The starting design was an 88-residue minibinder that set three strands and a helix against a CopG family transcriptional regulator from Sulfolobaceae.

Target sequence: MARVNIAADAELMKELEKEAKSKGYTIYSLTNIALKAMLDLIQSGEDSTTLASLVDFYKITKDLDIIPVTSWYIESLVKLAYEKDSKALEQICEEAGQQISSYLKSRASTFDEIIEMYNSVRSVLPIKDIKVRQSSDSSLEIRVTGSGFSKESTFCTSIVFRKILEAYNFEILDMNYSAGGIIFTKVKLGKLS

Starting binder sequence: GDDAEKEVKEILKDLKKDLKELKGDDDDDDAKFNVTIEMAYGPVLLVVNFKGSDDEELIKEVKKLLRNAVKEIRDVDPDFNVQFIIVQ

Predicted structure:
Amino acid sequence: MARVNIAADAELMKELEKEAKSKGYTIYSLTNIALKAMLDLIQSGEDSTTLASLVDFYKITKDLDIIPVTSWYIESLVKLAYEKDSKALEQICEEAGQQISSYLKSRASTFDEIIEMYNSVRSVLPIKDIKVRQSSDSSLEIRVTGSGFSKESTFCTSIVFRKILEAYNFEILDMNYSAGGIIFTKVKLGKLS
Amino acid sequence: GDDAEKEVKEILKDLKKDLKELKGDDDDDDAKFNVTIEMAYGPVLLVVNFKGSDDEELIKEVKKLLRNAVKEIRDVDPDFNVQFIIVQ
């Protein structure tokens, strides 16, 4: 079997060798596993950043105890909950928002770092875009765009987003949402009490 | 209060000086980025607009300066509300 030489980052290879030795792998075997995974992703139509996004997302799923479900299933449950008791759904969404906000506060000290975290996993999330514009010297407009969201699940997502903004000491001046996961928010920094 | 606000203003003055060195000529329409600092009754919002630039190294350097300034401000008053936003 033919072998070739490739250029690679020295610090990365040093870390890889350390892990390989501790776990009984060769650098050759781990390198080929990584190259095969990337090649399979690219050949399936994914871009080169998808593998890193999947790794980052996996860590989040472990930290937040996330269970994958089909979109039909979760949308059906949310619609049923909204129809039966929208106030109870609101409370659940607020509690989810608090859980996510506490997680983010442990990982991101500024709002910019949240955007960096989002960008690292955006390719595997149903939130497809987050744009920030300055609307005045003291206020910002933030637009979130999702895919496949019902009105009811966008309602819940908007509550989660409000909790995140409040956890980072933003005061919400206006928030509007519509089906499709579209959330439009105007904020300013709040005073601490 | 008033003492913390004065120290924050000094930190912001030093930040402005460092950013000016990265920005280039103040009068030039070709300035690499614009900085807005809003300070109203305590909270500080720092906005840096790169005008659509994709200069990743410059953005990284500016973020480093902004993160250091946020840290210094929070060392003065851990409850001081400060955030920065990068607009590309």

On the binder's third strand, Gln83 hydrogen-bonded to the target backbone at Phe111 and Tyr168, and Ile85 rested on target Phe111 and Leu140. On its second strand, Pro43 and Leu45 met target Leu189, while Lys63 and Arg67 of its second helix formed salt bridges within the target's acidic patch of Asp112, Glu113 and Glu116. All structures and effects described here came from computational prediction, and none was measured. Each variant was built from and compared with the best design so far, called the reference.

Changing proline 43 to tyrosine and asparagine 68 to lysine was predicted to weaken binding. Pro43 had lain against target Leu189 and Lys191, whereas Asn68 had no steady contact. The variant could not be placed reliably, so crowding by the large ring was only a possible explanation.

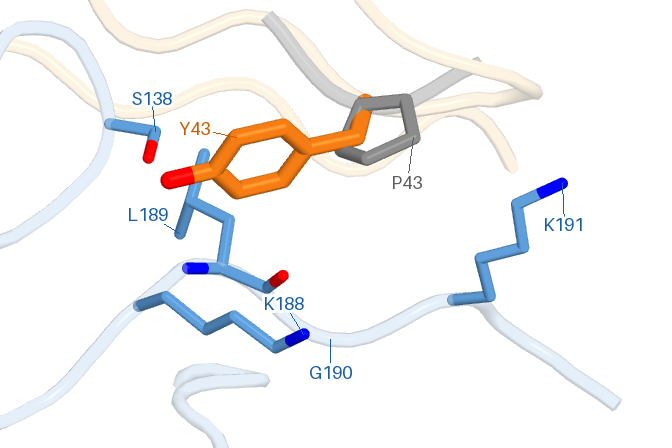
Proline 43 to tyrosine is overlaid on the reference pose near target Leu189 and Lys191, with the old side chain gray, the new one orange and target residues blue. Dashes in these pictures mark polar contacts in a single prediction; a bond that most other predictions lack is treated as absent in the text.

Leucine 45 to phenylalanine, with aspartate 79 to glutamate, left predicted binding about the same. Leu45 had contacted target Leu140 and Leu189, and Asp79 had grazed target Leu192. Both edits preserved chemical character, which may explain the tolerance, although the variant's pose was uncertain.

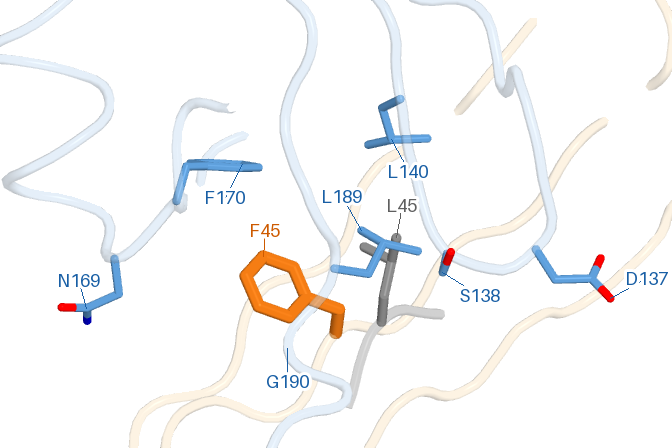
Leucine 45 to phenylalanine is shown with target Leu140, Phe170 and Leu189.

The pairing of leucine 45 to serine and glutamine 83 to methionine was computed to be unfavorable. No dependable pose emerged, but either edit could have been costly: serine offers little to a hydrophobic surface, and methionine cannot reproduce the glutamine amide's hydrogen bonds to the target backbone.

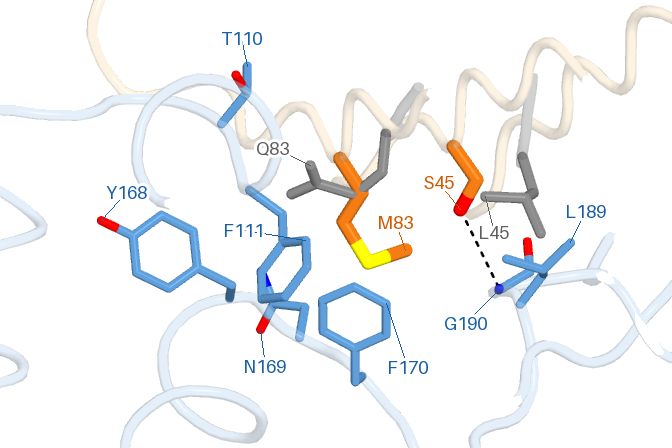
Glutamine 83 to methionine and leucine 45 to serine appear with target Phe111, Tyr168 and Leu189.

A variant carrying arginine 74 to tyrosine and phenylalanine 80 to isoleucine underperformed in silico. Arg74 had hydrogen-bonded to the backbone of target Ser109, while Phe80 had only brushed target Leu192. Loss of that bond was a plausible cause, though the new arrangement remained unresolved.

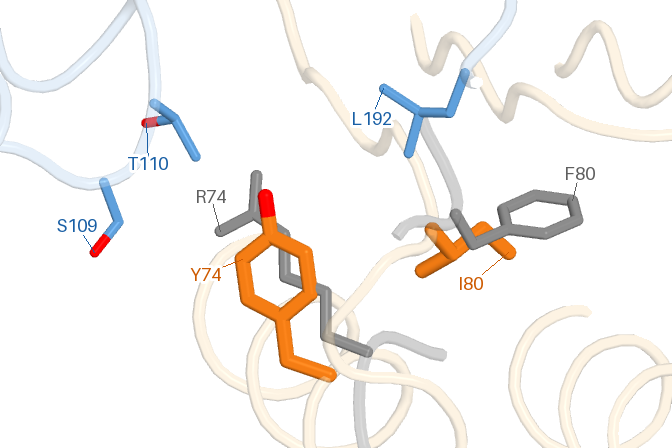
Arginine 74 to tyrosine and phenylalanine 80 to isoleucine are drawn with target Ser109, Thr110 and Leu192.

On its own, threonine 36 to isoleucine was expected to hurt binding. Thr36, on the first strand, had sat against target Asp137. A larger, wholly nonpolar side chain may suit that charged neighbor poorly, but there was no trustworthy pose to check.

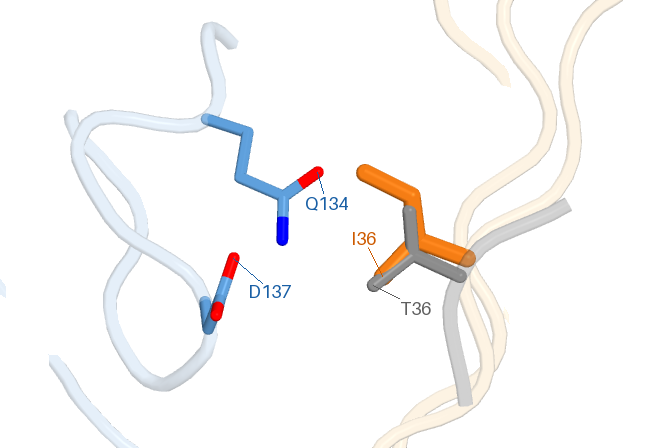
Threonine 36 to isoleucine is shown near target Gln134 and Asp137.

Leucine 45 to isoleucine, combined with glutamine 83 to lysine, was predicted to weaken binding. The variant's placement was uncertain, but lysine would put a charge where the neutral amide had lain beside target Phe170 and Leu189. Both Gln83 replacements had come with an edit at position 45, so neither isolated its role.

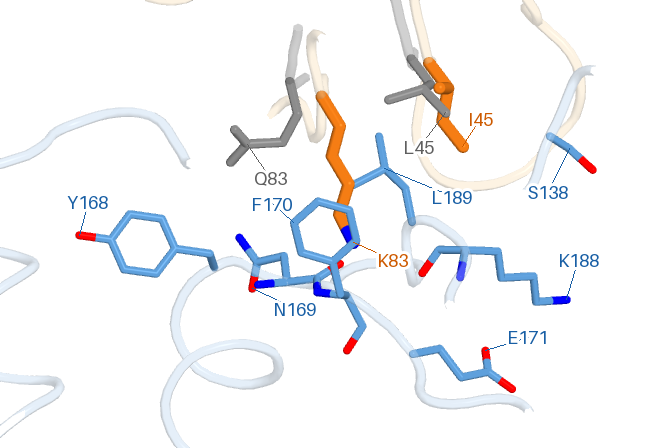
Glutamine 83 to lysine and leucine 45 to isoleucine are overlaid on the reference pose near target Tyr168, Phe170 and Leu189.

Phenylalanine 84 to leucine was predicted to strengthen binding, and this variant became the reference. Phe84, on the third strand, had simply leaned on target Asp112. Leucine kept that contact, reached target Thr110 and formed a backbone-to-backbone hydrogen bond with Asp112. The pose shifted, bringing binder Ile85 onto target Phe170 and parting binder Glu38 from the like-charged target Asp137. The smaller side chain probably let the strand settle closer.

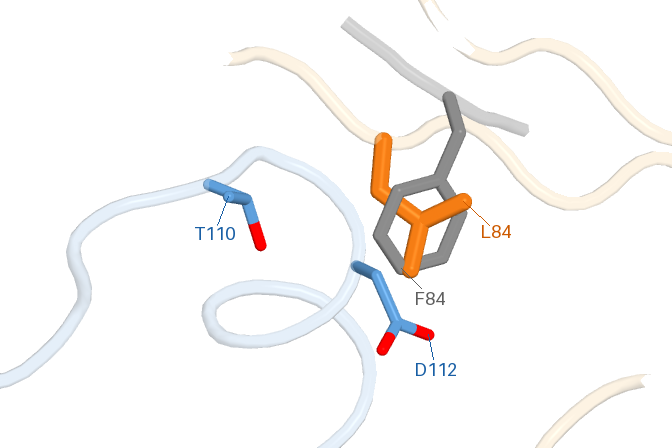
Phenylalanine 84 to leucine appears beside target Thr110 and Asp112.

Glutamate 38 to asparagine, together with aspartate 75 to lysine, underperformed the new reference in silico. On the first strand, Glu38 had only skimmed target Gly190, whereas Asn38 hydrogen-bonded to the backbone of target Asp137. Helical position 75 had no steady contact in either form. The binder moved and its Ile85 left target Phe170, but other contacts were gained, so the structure gave no clear explanation.

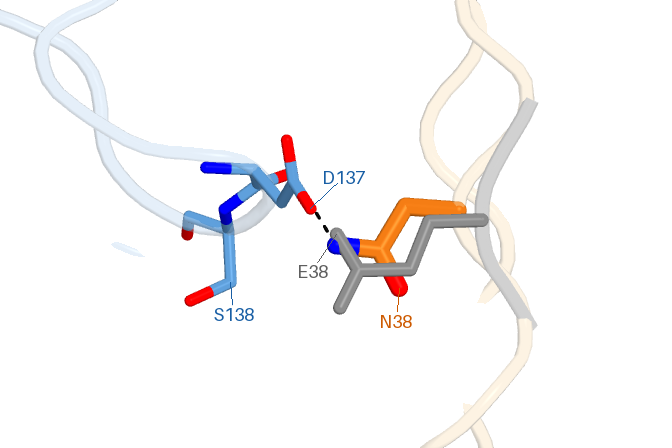
Glutamate 38 to asparagine is shown near target Asp137 and Ser138, with the earlier binder overlaid on the new pose.

The single edit of asparagine 49 to aspartate was computed to be strongly unfavorable. In the reference, Asn49 on the second strand hydrogen-bonded to target Gln134, while the variant had no reliable pose. Aspartate is similar in size, which suggested that the lost hydrogen-bond donor or the added negative charge was responsible.

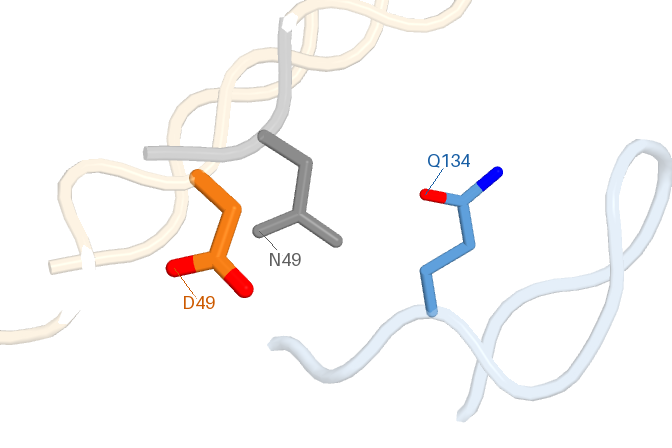
Asparagine 49 to aspartate is drawn with target Gln134.

Phenylalanine 80 to leucine and isoleucine 85 to valine were together expected to help greatly, and both were carried forward. Val85 kept the contacts with target Phe111 and Leu140 but exchanged Phe170 for Val132. Leu80, in a loop, lightly touched target Leu192, where Phe80 had by then lacked a steady contact. In the shifted pose, binder Glu38 hydrogen-bonded to target Gln134, though it also returned near Asp137. Valine may have fitted the hydrophobic patch better, but the two edits were not separated.

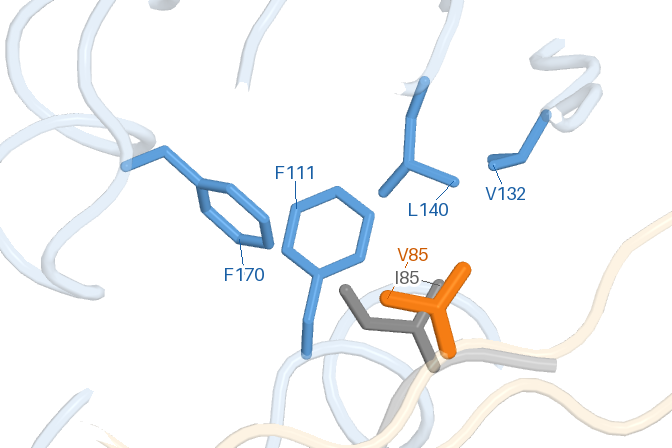
Isoleucine 85 to valine is shown among target Phe111, Val132, Leu140 and Phe170.

Proline 43 to valine outperformed that reference in silico and was also kept. Valine retained the contact with target Leu189 and added Gly190, and binder Tyr41 came to rest on target Lys191, although binder Leu45 left target Leu140. Valine favors strand geometry more than proline does, which may have helped position the neighboring loop.

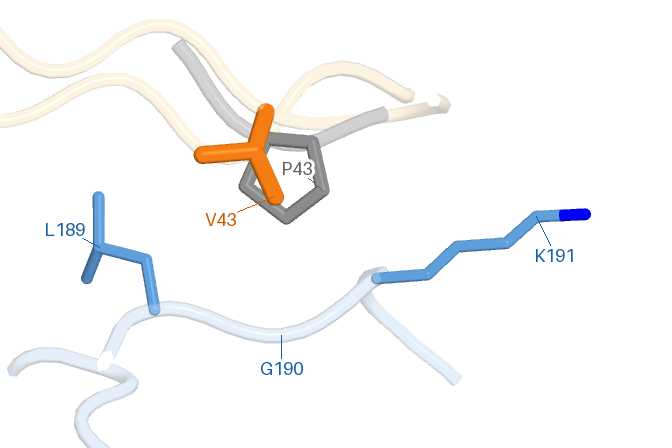
Proline 43 to valine appears with target Leu189, Gly190 and Lys191.

Extending valine 43 to isoleucine was computed to be roughly neutral, so valine stayed. Both side chains met target Leu189 and Gly190, and the extra carbon apparently found nothing further to engage.

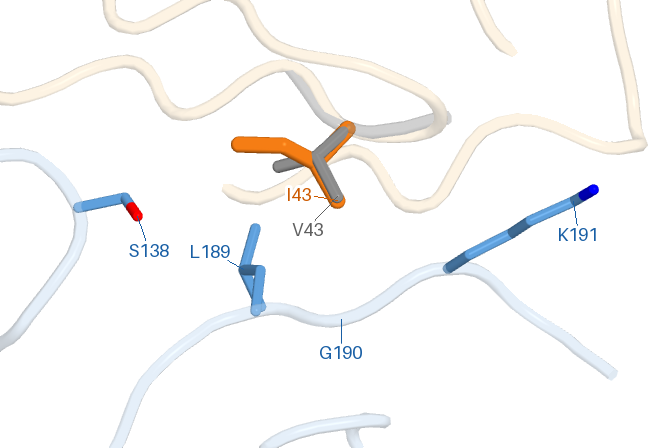
Valine 43 to isoleucine is drawn beside target Leu189 and Gly190.

With aspartate 79 changed to asparagine and isoleucine 86 to methionine, predicted binding hardly moved, and the reference was retained. Loop position 79 only grazed target Leu192 in either form. On the third strand, Ile86 had rested on target Asp112, whereas methionine brushed Asp112, Ile115 and Val132, perhaps trading a firm contact for lighter ones.

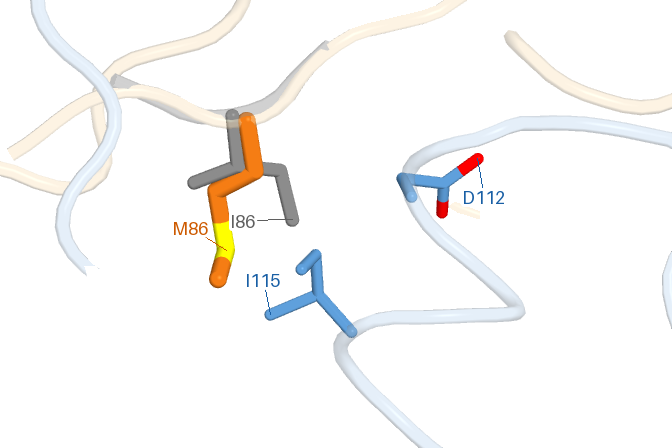
Isoleucine 86 to methionine is shown with target Asp112 and Ile115.

Valine 43 to aspartate was predicted to weaken binding sharply. The residue gave up target Leu189 and Gly190 for Leu192, and as the pose shifted, binder Glu38 and Val47 both lost target Gln134. A carboxylate was probably a poor partner for the nonpolar Leu189.

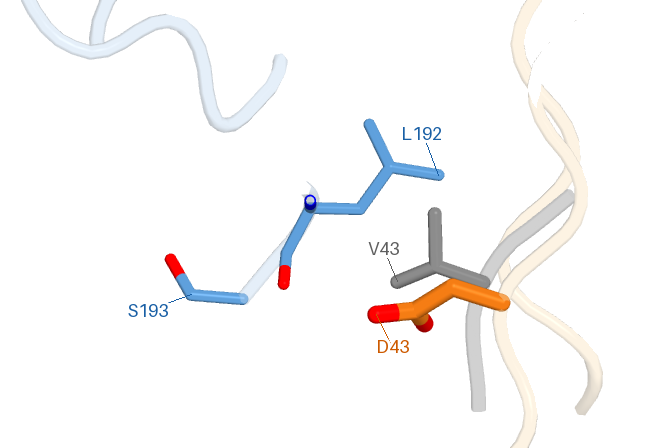
Valine 43 to aspartate appears near target Leu192 and Ser193, with the earlier binder overlaid on the new pose.

Arginine 67 to glutamate and arginine 74 to methionine, both on the second helix, were together computed to be highly unfavorable. Arg67 had formed salt bridges with target Asp112, Glu113 and Glu116, and Arg74 had bonded to the backbone of target Ser109. The variant could not be positioned with confidence, but glutamate would probably be repelled by the acidic patch, and methionine's side chain cannot donate a hydrogen bond.

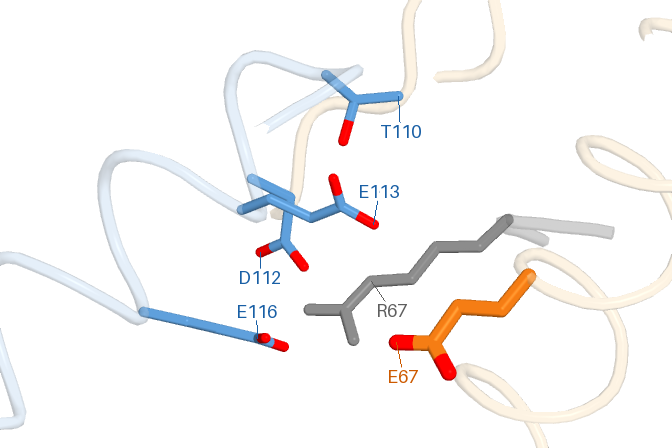
Arginine 67 to glutamate is drawn with target Asp112, Glu113 and Glu116.

Lysine 63 to arginine, paired with valine 87 to isoleucine, was expected to hurt binding. Lys63 had by then only skimmed target Glu116, whereas arginine formed a salt bridge with target Asp112. Position 87, on the third strand, met target Val132 and Arg133 either way. Losses elsewhere may have outweighed the new bridge: binder Glu38 lost its hydrogen bond to target Gln134, and binder Val70 and Val85 left target Thr110 and Val132, respectively.

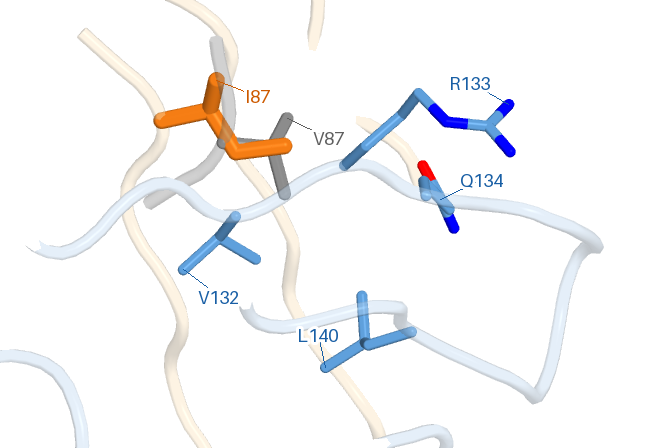
Valine 87 to isoleucine is shown near target Val132, Arg133 and Gln134.

The best design overall combined proline 43 to valine, phenylalanine 80 to leucine, phenylalanine 84 to leucine and isoleucine 85 to valine. It far outperformed the start in silico, and its interface was confidently predicted.

Final binder sequence: GDDAEKEVKEILKDLKKDLKELKGDDDDDDAKFNVTIEMAYGVVLLVVNFKGSDDEELIKEVKKLLRNAVKEIRDVDPDLNVQLVIVQ

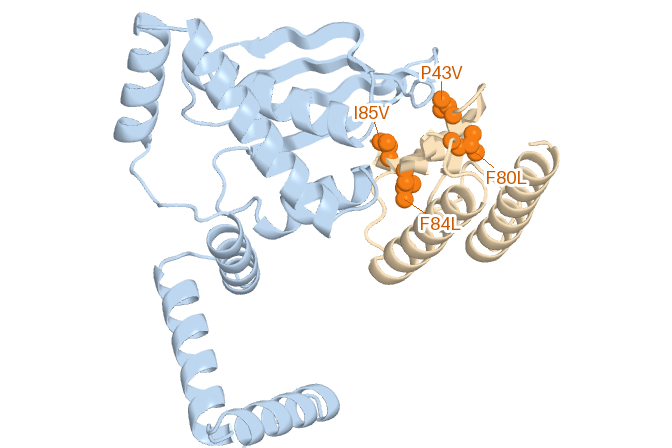
The final complex is shown with the target pale blue, the binder pale orange and the side chains that differ from the start as orange spheres.

The predictions favored an interface built on the binder's third strand, with the amides of Asn81 and Gln83 bonding to the target backbone, leucine at 84 beside target Thr110 and Asp112, and valine at 85, tested only alongside Leu80, on target Phe111, Val132 and Leu140. On the second strand, they favored valine or isoleucine at 43 and a hydrophobic residue at 45 against target Leu189. They also supported keeping Arg67 opposite the target's acidic patch and Arg74 near target Ser109, although neither was edited alone. They argued against negative charge at binder positions 43, 49 and probably 67, a bulky ring at 84 and possibly 43, and a larger nonpolar residue at 36 beside target Asp137.